The target was an MmcQ/YjbR family DNA-binding protein.

Target sequence: MARPLRRGQRDAQGRHGSGLLGTSPMTYEEMRAIVLAFPGAEEGKSYGKPAFLVNGKFFTRLRREDQSLVLMDVSFDEREMLMEAEPGTFHITPHYKDYPSVLARMATLHPGSFRNFLERRFRKIAKKAALKAWEAGQD

Starting nanobody, numbered sequentially along the chain: QVQLQESGGGLVQPGGSLRLSCAASGSISSVNYFGWYRQPPGKQREWVATILNNGITYYADSVKGRFAISRDNAKNTVYLQMNDLKPEDTAVYYCNARGSSLNSWGQGTQVTVSS

The two are predicted to dock like this:
Amino acid sequence: MARPLRRGQRDAQGRHGSGLLGTSPMTYEEMRAIVLAFPGAEEGKSYGKPAFLVNGKFFTRLRREDQSLVLMDVSFDEREMLMEAEPGTFHITPHYKDYPSVLARMATLHPGSFRNFLERRFRKIAKKAALKAWEAGQD
Amino acid sequence: QVQLQESGGGLVQPGGSLRLSCAASGSISSVNYFGWYRQPPGKQREWVATILNNGITYYADSVKGRFAISRDNAKNTVYLQMNDLKPEDTAVYYCNARGSSLNSWGQGTQVTVSS
């Protein structure tokens, strides 16, 4: 007997109804799909390195060095909290220490957390029309 | 911009439970996450739990398995369910709302765990 999974219900930990998305490593393809679902998000370069952009501005990128995603607009206090809560996921290097950002290892970062950080950055850098389009799709 | 009002603190015996509430009003759309912090007597304020806008939660090691943070979006209220309370949980508990240009704190609510 197989009971179909019906819906995109999410428990308090952000896990999808299938359960596997919340416990499996996020693949490059899944990460890319999440990023490019934001209106106007596109692949490009930032300081000569592959990156995702919104409105011509840095959105995020995957670091080849440690397979970590660069999450912008994360305050120093929030970064410290995240690194305490999930040190296997969140970390920082000297290059990013003085910027309001945190690095998150793609293999352990929850997709829902990734979307939430991207949403924050998107709201800050997107043009008005793209933000309106995205907000209309959220309800 | 965001106002926070805590309630639900009190005196409870070890092993008991309390639920703290944090009613939020104002520019809620500017909040990236809500958190609970606590300040034990004579100590610095320490982080307890966080809930992101999408419902994902994080906990300090000292409270994992005993405390649960949640929110009711319809009421703009964040909760902290505290179970199996211990004397070391005695503190003033503060609700916090954070955003890009936002760092709002409630007034605090006293929780005392004593026999």

All structures and binding effects described here were predicted by computation, and none was measured.

## Mutant 1: L102->P

The mutation L102->P, in the nanobody's CDR3, gave a predicted loss. L102 had no stable contact with the target, and the proline mutant could not be placed on the target with confidence. The contacts did not explain this result, although proline restricts the backbone and may have distorted the loop. The starting design remained the parent sequence.

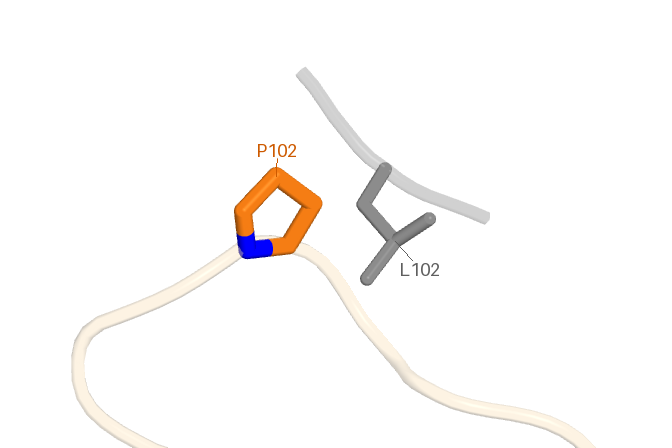
Close-up of L102->P, with the old side chain in gray and the new one in orange; target residues, blue in close-ups, are too distant to be drawn here. Throughout, dashed lines are the polar contacts of just the one model drawn; some don't hold up in repeat predictions, and the text doesn't count them.

## Mutant 2: N32->R

In CDR1, N32->R was disfavored by the calculation. The parent's N32 rested against R120 on a target helix, whereas the mutant had no reliable binding mode. Arginine is much longer than asparagine and positively charged, so it may have crowded the site or been repelled by the target's own arginine.

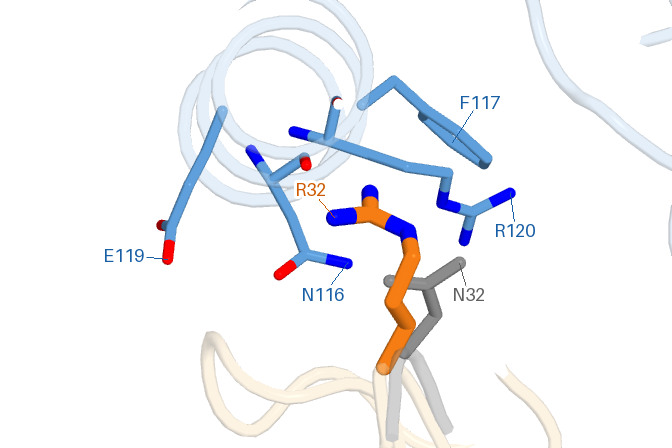
N32->R laid onto the parent's pose, with target N116, F117, E119 and R120.

## Mutant 3: N54->S

A predicted loss followed from N54->S in CDR2. N54 had formed a hydrogen bond to the backbone of target G112 and lain against target N116; with serine, the placement of the nanobody became uncertain. Serine can also form hydrogen bonds, but it is shorter and probably lacked the reach to engage this helix.

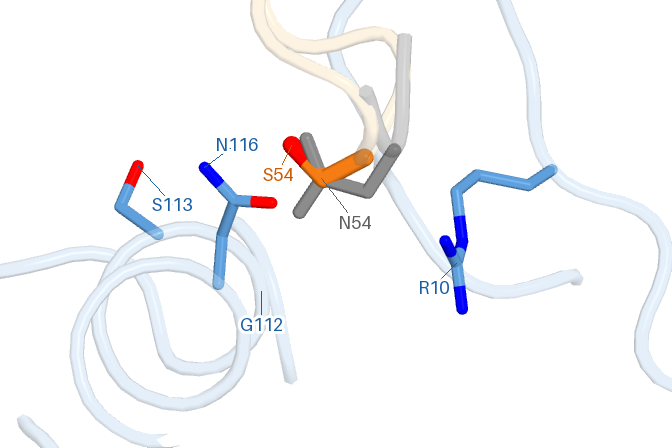
N54->S superimposed on the parent's pose, near target R10, G112, S113 and N116.

## Mutant 4: T57->I

The calculation disfavored T57->I, also in CDR2. T57 only grazed A12 in a target loop, and no convincing complex emerged for the mutant. So slight a contact explained little. Isoleucine keeps threonine's branched shape but lacks its hydroxyl, which may have mattered to the nanobody's own structure or solvation.

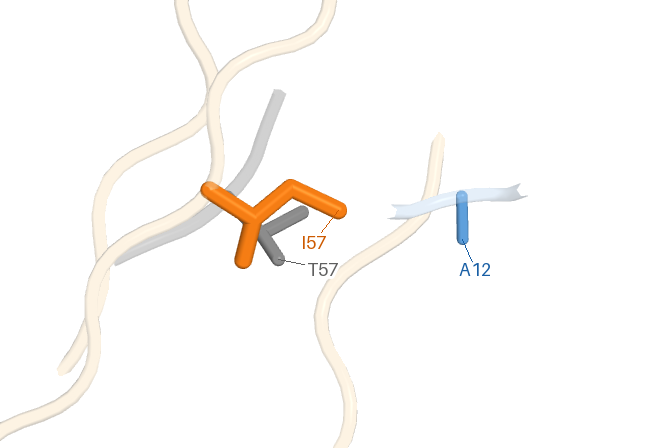
T57->I laid onto the parent's pose, beside target A12.

## Mutant 5: T57->L

At the same position, T57->L produced a predicted loss. The parent's glancing contact with target A12 gave way to a model with no dependable orientation. Both larger, nonpolar replacements had now fared worse than threonine, suggesting that a small polar residue suited this position for reasons the target contacts did not reveal.

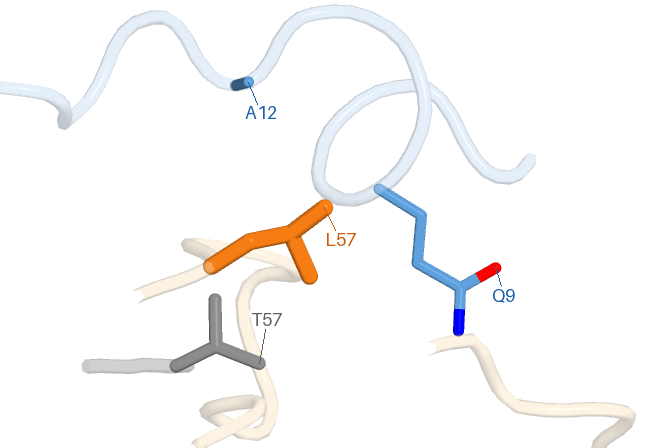
Close-up of T57->L with target Q9 and A12.

## Mutant 6: N32->G

Removing a CDR1 side chain through N32->G was disfavored by the calculation. Asparagine had leaned on target R120, and the glycine mutant could not be positioned reliably. Glycine leaves no side chain for that packing and makes a loop more flexible. Taken with the arginine result, this suggested that the site needed a side chain of moderate size.

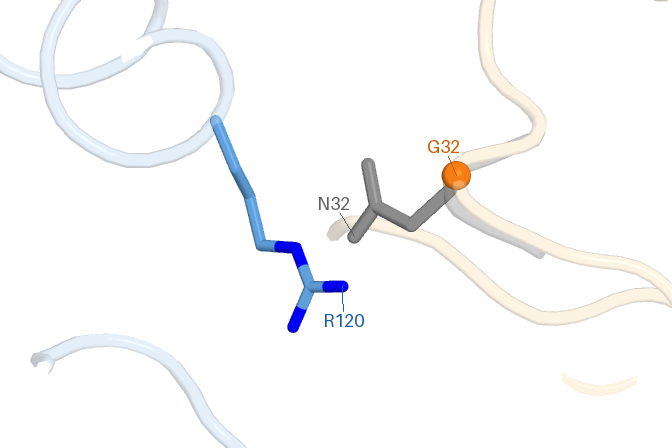
N32->G overlaid on the parent's pose, next to target R120.

## Mutant 7: I56->A

The CDR2 mutation I56->A brought a predicted loss. I56 had covered target G112 and S113, while the alanine mutant had no well-defined place on the target. Small residues such as glycine and serine leave a helix surface open to close approach by a larger side chain. Alanine's methyl group was probably too small to fill that space.

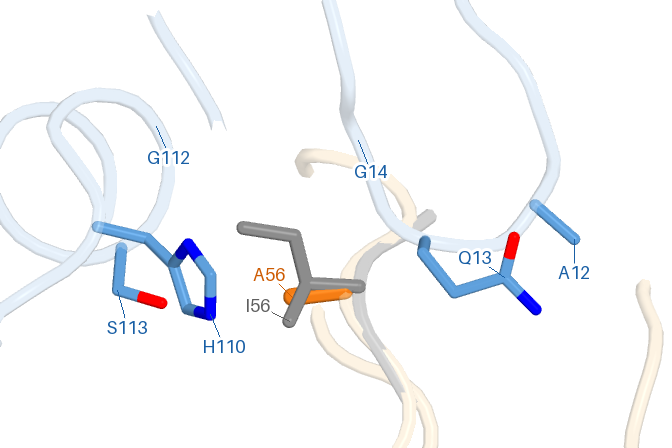
I56->A laid onto the parent's pose, with target residues including A12, H110, G112 and S113.

## Mutant 8: L52->H

With L52->H in CDR2, the outcome was a predicted loss. Leucine had sat against target N116, but the histidine mutant yielded no trustworthy arrangement of the two proteins. A flat, polar ring may have fitted poorly where an aliphatic side chain had been. A polar target residue can offer a packing surface without needing a polar partner.

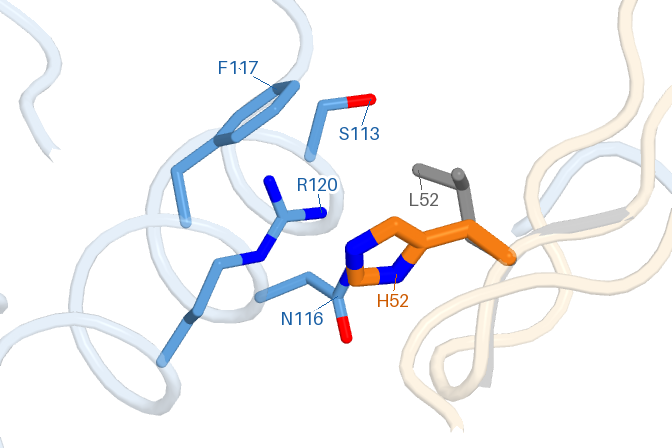
L52->H superimposed on the parent's pose, with target S113, N116, F117 and R120.

## Mutant 9: I56->N

The calculation was essentially neutral toward I56->N in CDR2. Isoleucine's contacts with target G112 and S113 disappeared, asparagine found no consistent partner, and the nanobody adopted a different pose. The similar outcome therefore did not show that asparagine could do isoleucine's job in the original interface. The mutation was not carried forward.

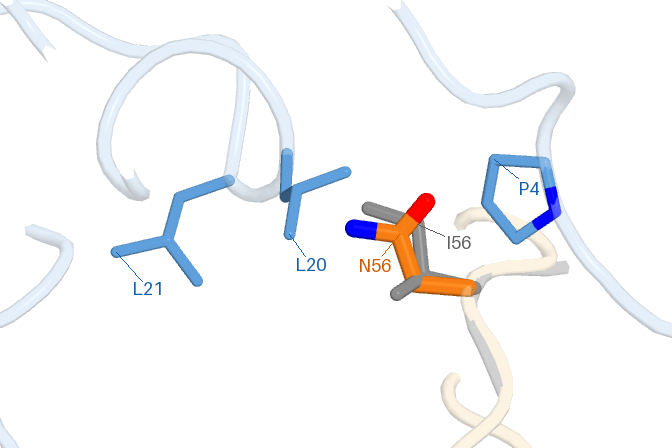
I56->N with the parent laid onto the new pose, showing target P4, L20 and L21.

## Mutant 10: L52->N

The CDR2 mutation L52->N was disfavored by the calculation. Where leucine had pressed against target N116, asparagine left the complex poorly defined. The two side chains branch similarly, but asparagine ends in a polar amide. Together with the histidine result, this pointed to leucine's nonpolar surface as the likely useful feature.

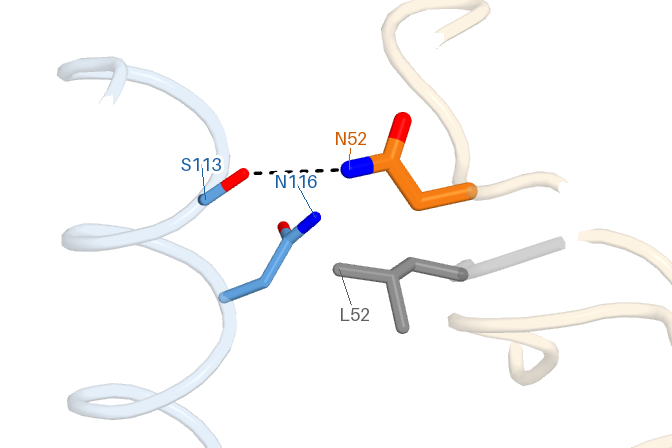
Close-up of L52->N beside target S113 and N116.

## Mutant 11: Y33->K

In CDR1, Y33->K led to a predicted loss. Y33 had packed against E78 on a target helix, and the lysine mutant lacked a credible binding mode. Lysine might seem a natural partner for glutamate, but opposite charges help only when the geometry lets them meet. The broad, rigid tyrosine ring probably supplied packing that a flexible chain could not replace.

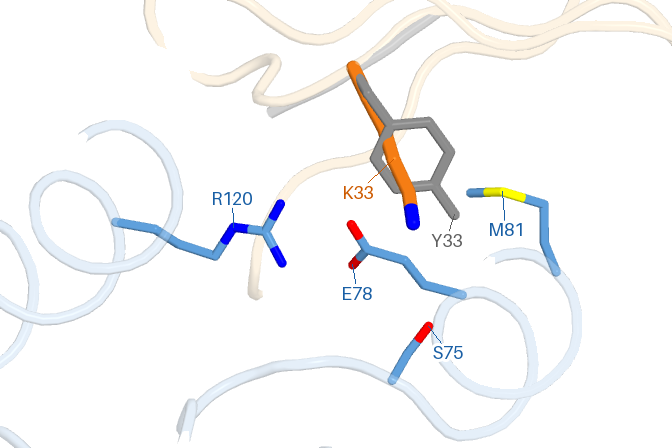
Y33->K laid onto the parent's pose, with target S75, E78, M81 and R120.

## Mutant 12: N54->Q

The CDR2 mutation N54->Q gave a large predicted gain. Glutamine kept the packing against target N116, but its hydrogen bond went to target E119, where asparagine's had gone to the backbone of G112. The pose shifted, and the nanobody's L52 picked up a contact with target F117.

Glutamine carries the same amide as asparagine on a chain one methylene longer. That reach plausibly gave access to the E119 carboxylate, a good hydrogen-bond acceptor, and this reading also fitted the loss with the shorter serine. The new leucine-phenylalanine contact may have contributed too, though the two effects could not be separated. This mutant became the parent sequence.

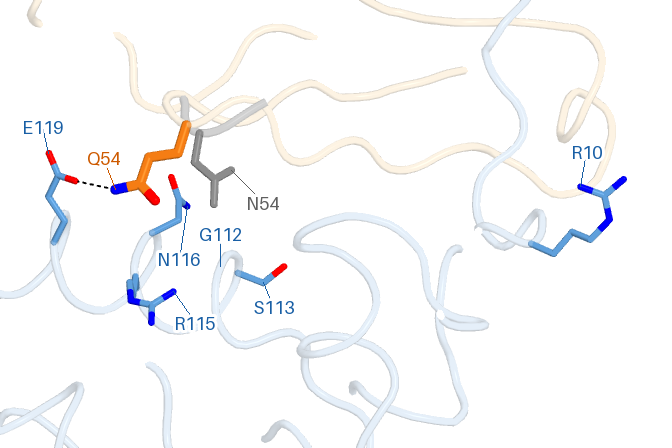
Close-up of N54->Q with target residues including G112, N116 and E119.

## Mutant 13: R98->Y

Made in CDR3 of the parent sequence carrying Q54, R98->Y was disfavored by the calculation. R98 had lain against target D77 and formed a salt bridge with it. Tyrosine instead touched target E86, with the nanobody in a different pose. A neutral ring cannot preserve an ion pair, so the arginine's charge had probably helped hold the nanobody's orientation.

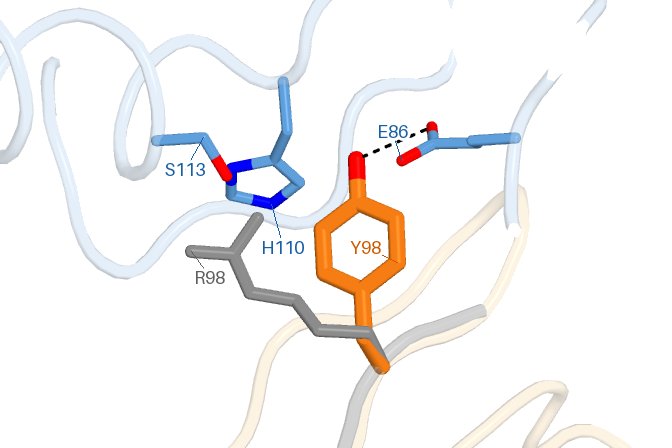
R98->Y with the parent overlaid on the new pose, showing target E86, H110 and S113.

## Mutant 14: L52->Q

A large predicted loss came with L52->Q in CDR2. In this parent, leucine contacted both N116 and F117 of the target; the glutamine mutant could not be placed with any assurance. An amide is a poor substitute for hydrocarbon beside a phenylalanine ring, and histidine, asparagine and glutamine together suggested a need for nonpolar packing. Because the parent had changed, the larger drop did not establish glutamine as the worst of the three.

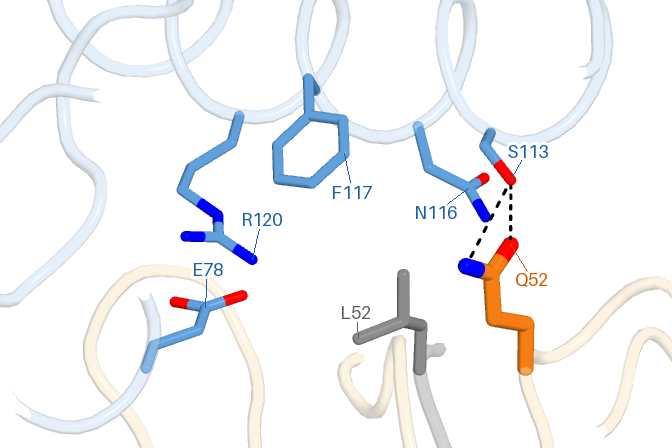
Close-up of L52->Q among target E78, S113, N116, F117 and R120.

## Mutant 15: T50->L

The calculation strongly disfavored T50->L, at the start of CDR2. T50 had nestled against target M81, whereas the leucine mutant had no settled position on the target. Leucine is chemically compatible with methionine, so size or shape was the likelier problem. The nanobody's W47 also contacted M81, perhaps leaving little room for a larger neighbor, although loss of the threonine hydroxyl could also have mattered.

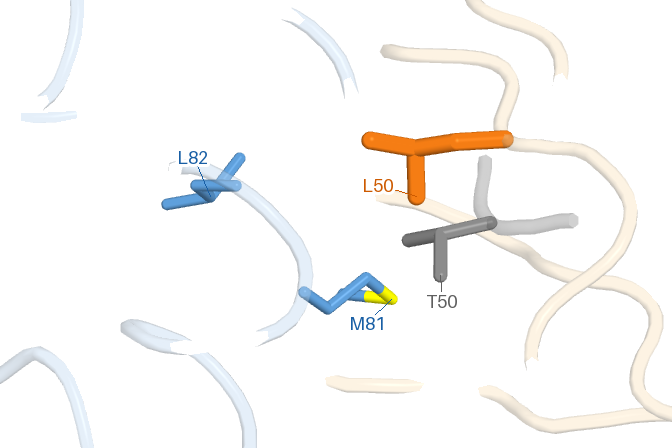
Close-up of T50->L next to target M81 and L82.

## Mutant 16: N32->P

In CDR1, N32->P resulted in a large predicted loss. The parent's asparagine lay against target R120, and no reliable complex was obtained with proline. Proline removes a backbone hydrogen-bond donor and limits the shapes a loop can take. Since arginine and glycine had also lost ground, asparagine appeared to combine a suitable size with a suitable backbone conformation.

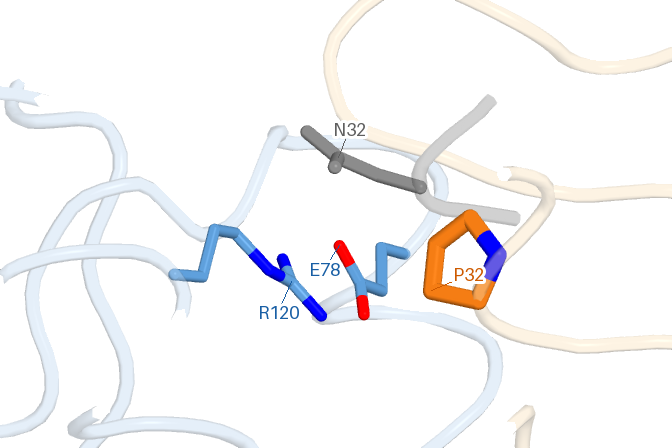
Close-up of N32->P with target E78 and R120.

## Mutant 17: S100->E

The CDR3 mutation S100->E was strongly favored by the calculation. Serine had made no lasting contact with the target, while glutamate formed a salt bridge with K124 on a target helix, and the pose shifted. The added length and negative charge probably let an idle position reach the lysine without giving up an existing contact of its own. The mutation was kept.

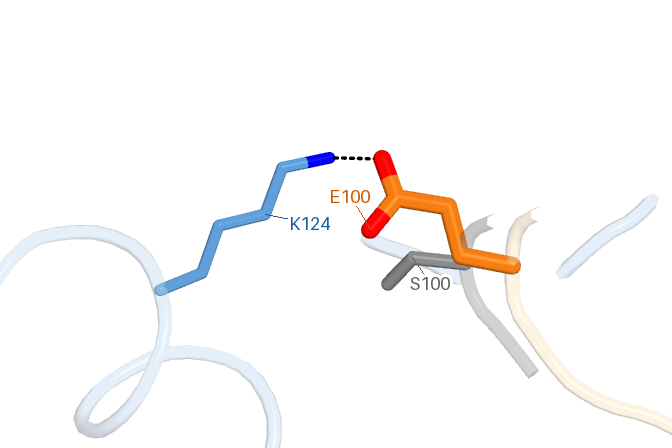
Close-up of S100->E with target K124.

## The final design and what the target wanted

The best design overall carried N54->Q and S100->E. It showed a large predicted gain over the starting nanobody, and its interface was modelled with confidence.

Final sequence: QVQLQESGGGLVQPGGSLRLSCAASGSISSVNYFGWYRQPPGKQREWVATILNQGITYYADSVKGRFAISRDNAKNTVYLQMNDLKPEDTAVYYCNARGESLNSWGQGTQVTVSS

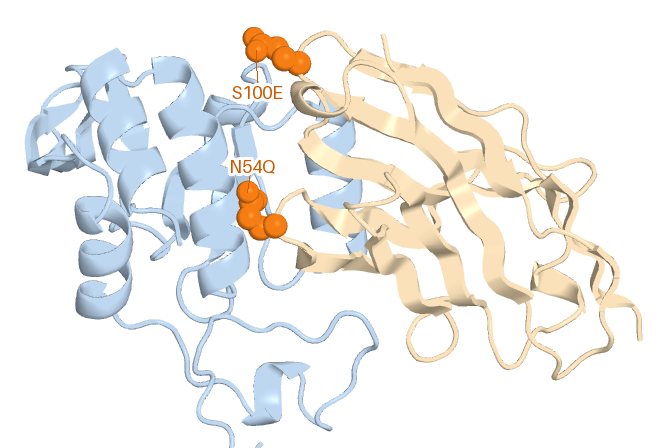
The whole final complex, with the target in pale blue, the nanobody in pale orange and the side chains changed by N54->Q and S100->E as orange spheres.

In the final model, the nanobody's framework residue W47 lay against target M81, E84 and A85. Its Y58 contacted target M81, L82, A85, E86 and F90 and formed a hydrogen bond to S113, while its K64 formed one to the backbone of target A85. These nanobody positions were never mutated, so the case for large aromatic side chains at 47 and 58 rested on contacts alone.

Around this largely hydrophobic patch, the predictions favored a compact T50 against target M81, a nonpolar L52 against target N116 and F117, and an aromatic Y33 against target E78. They also favored keeping N32 beside target R120 and, for this pose, the bulk of I56 over target G112 and S113. The preferred polar contacts combined reach with a matching partner: the amide of Q54 with target E119, the positive R98 with target D77, and the negative E100 with target K124.

The predictions argued against polar replacements at nanobody position 52, shorter side chains such as serine at 54 or alanine at 56, and larger aliphatic residues at 50 or 57. They likewise disfavored lysine at 33, tyrosine at 98, proline at 32 or 102, and arginine or glycine at 32. Overall, they favored preserving the existing packing while extending polar side chains toward the target's charged E119 and K124.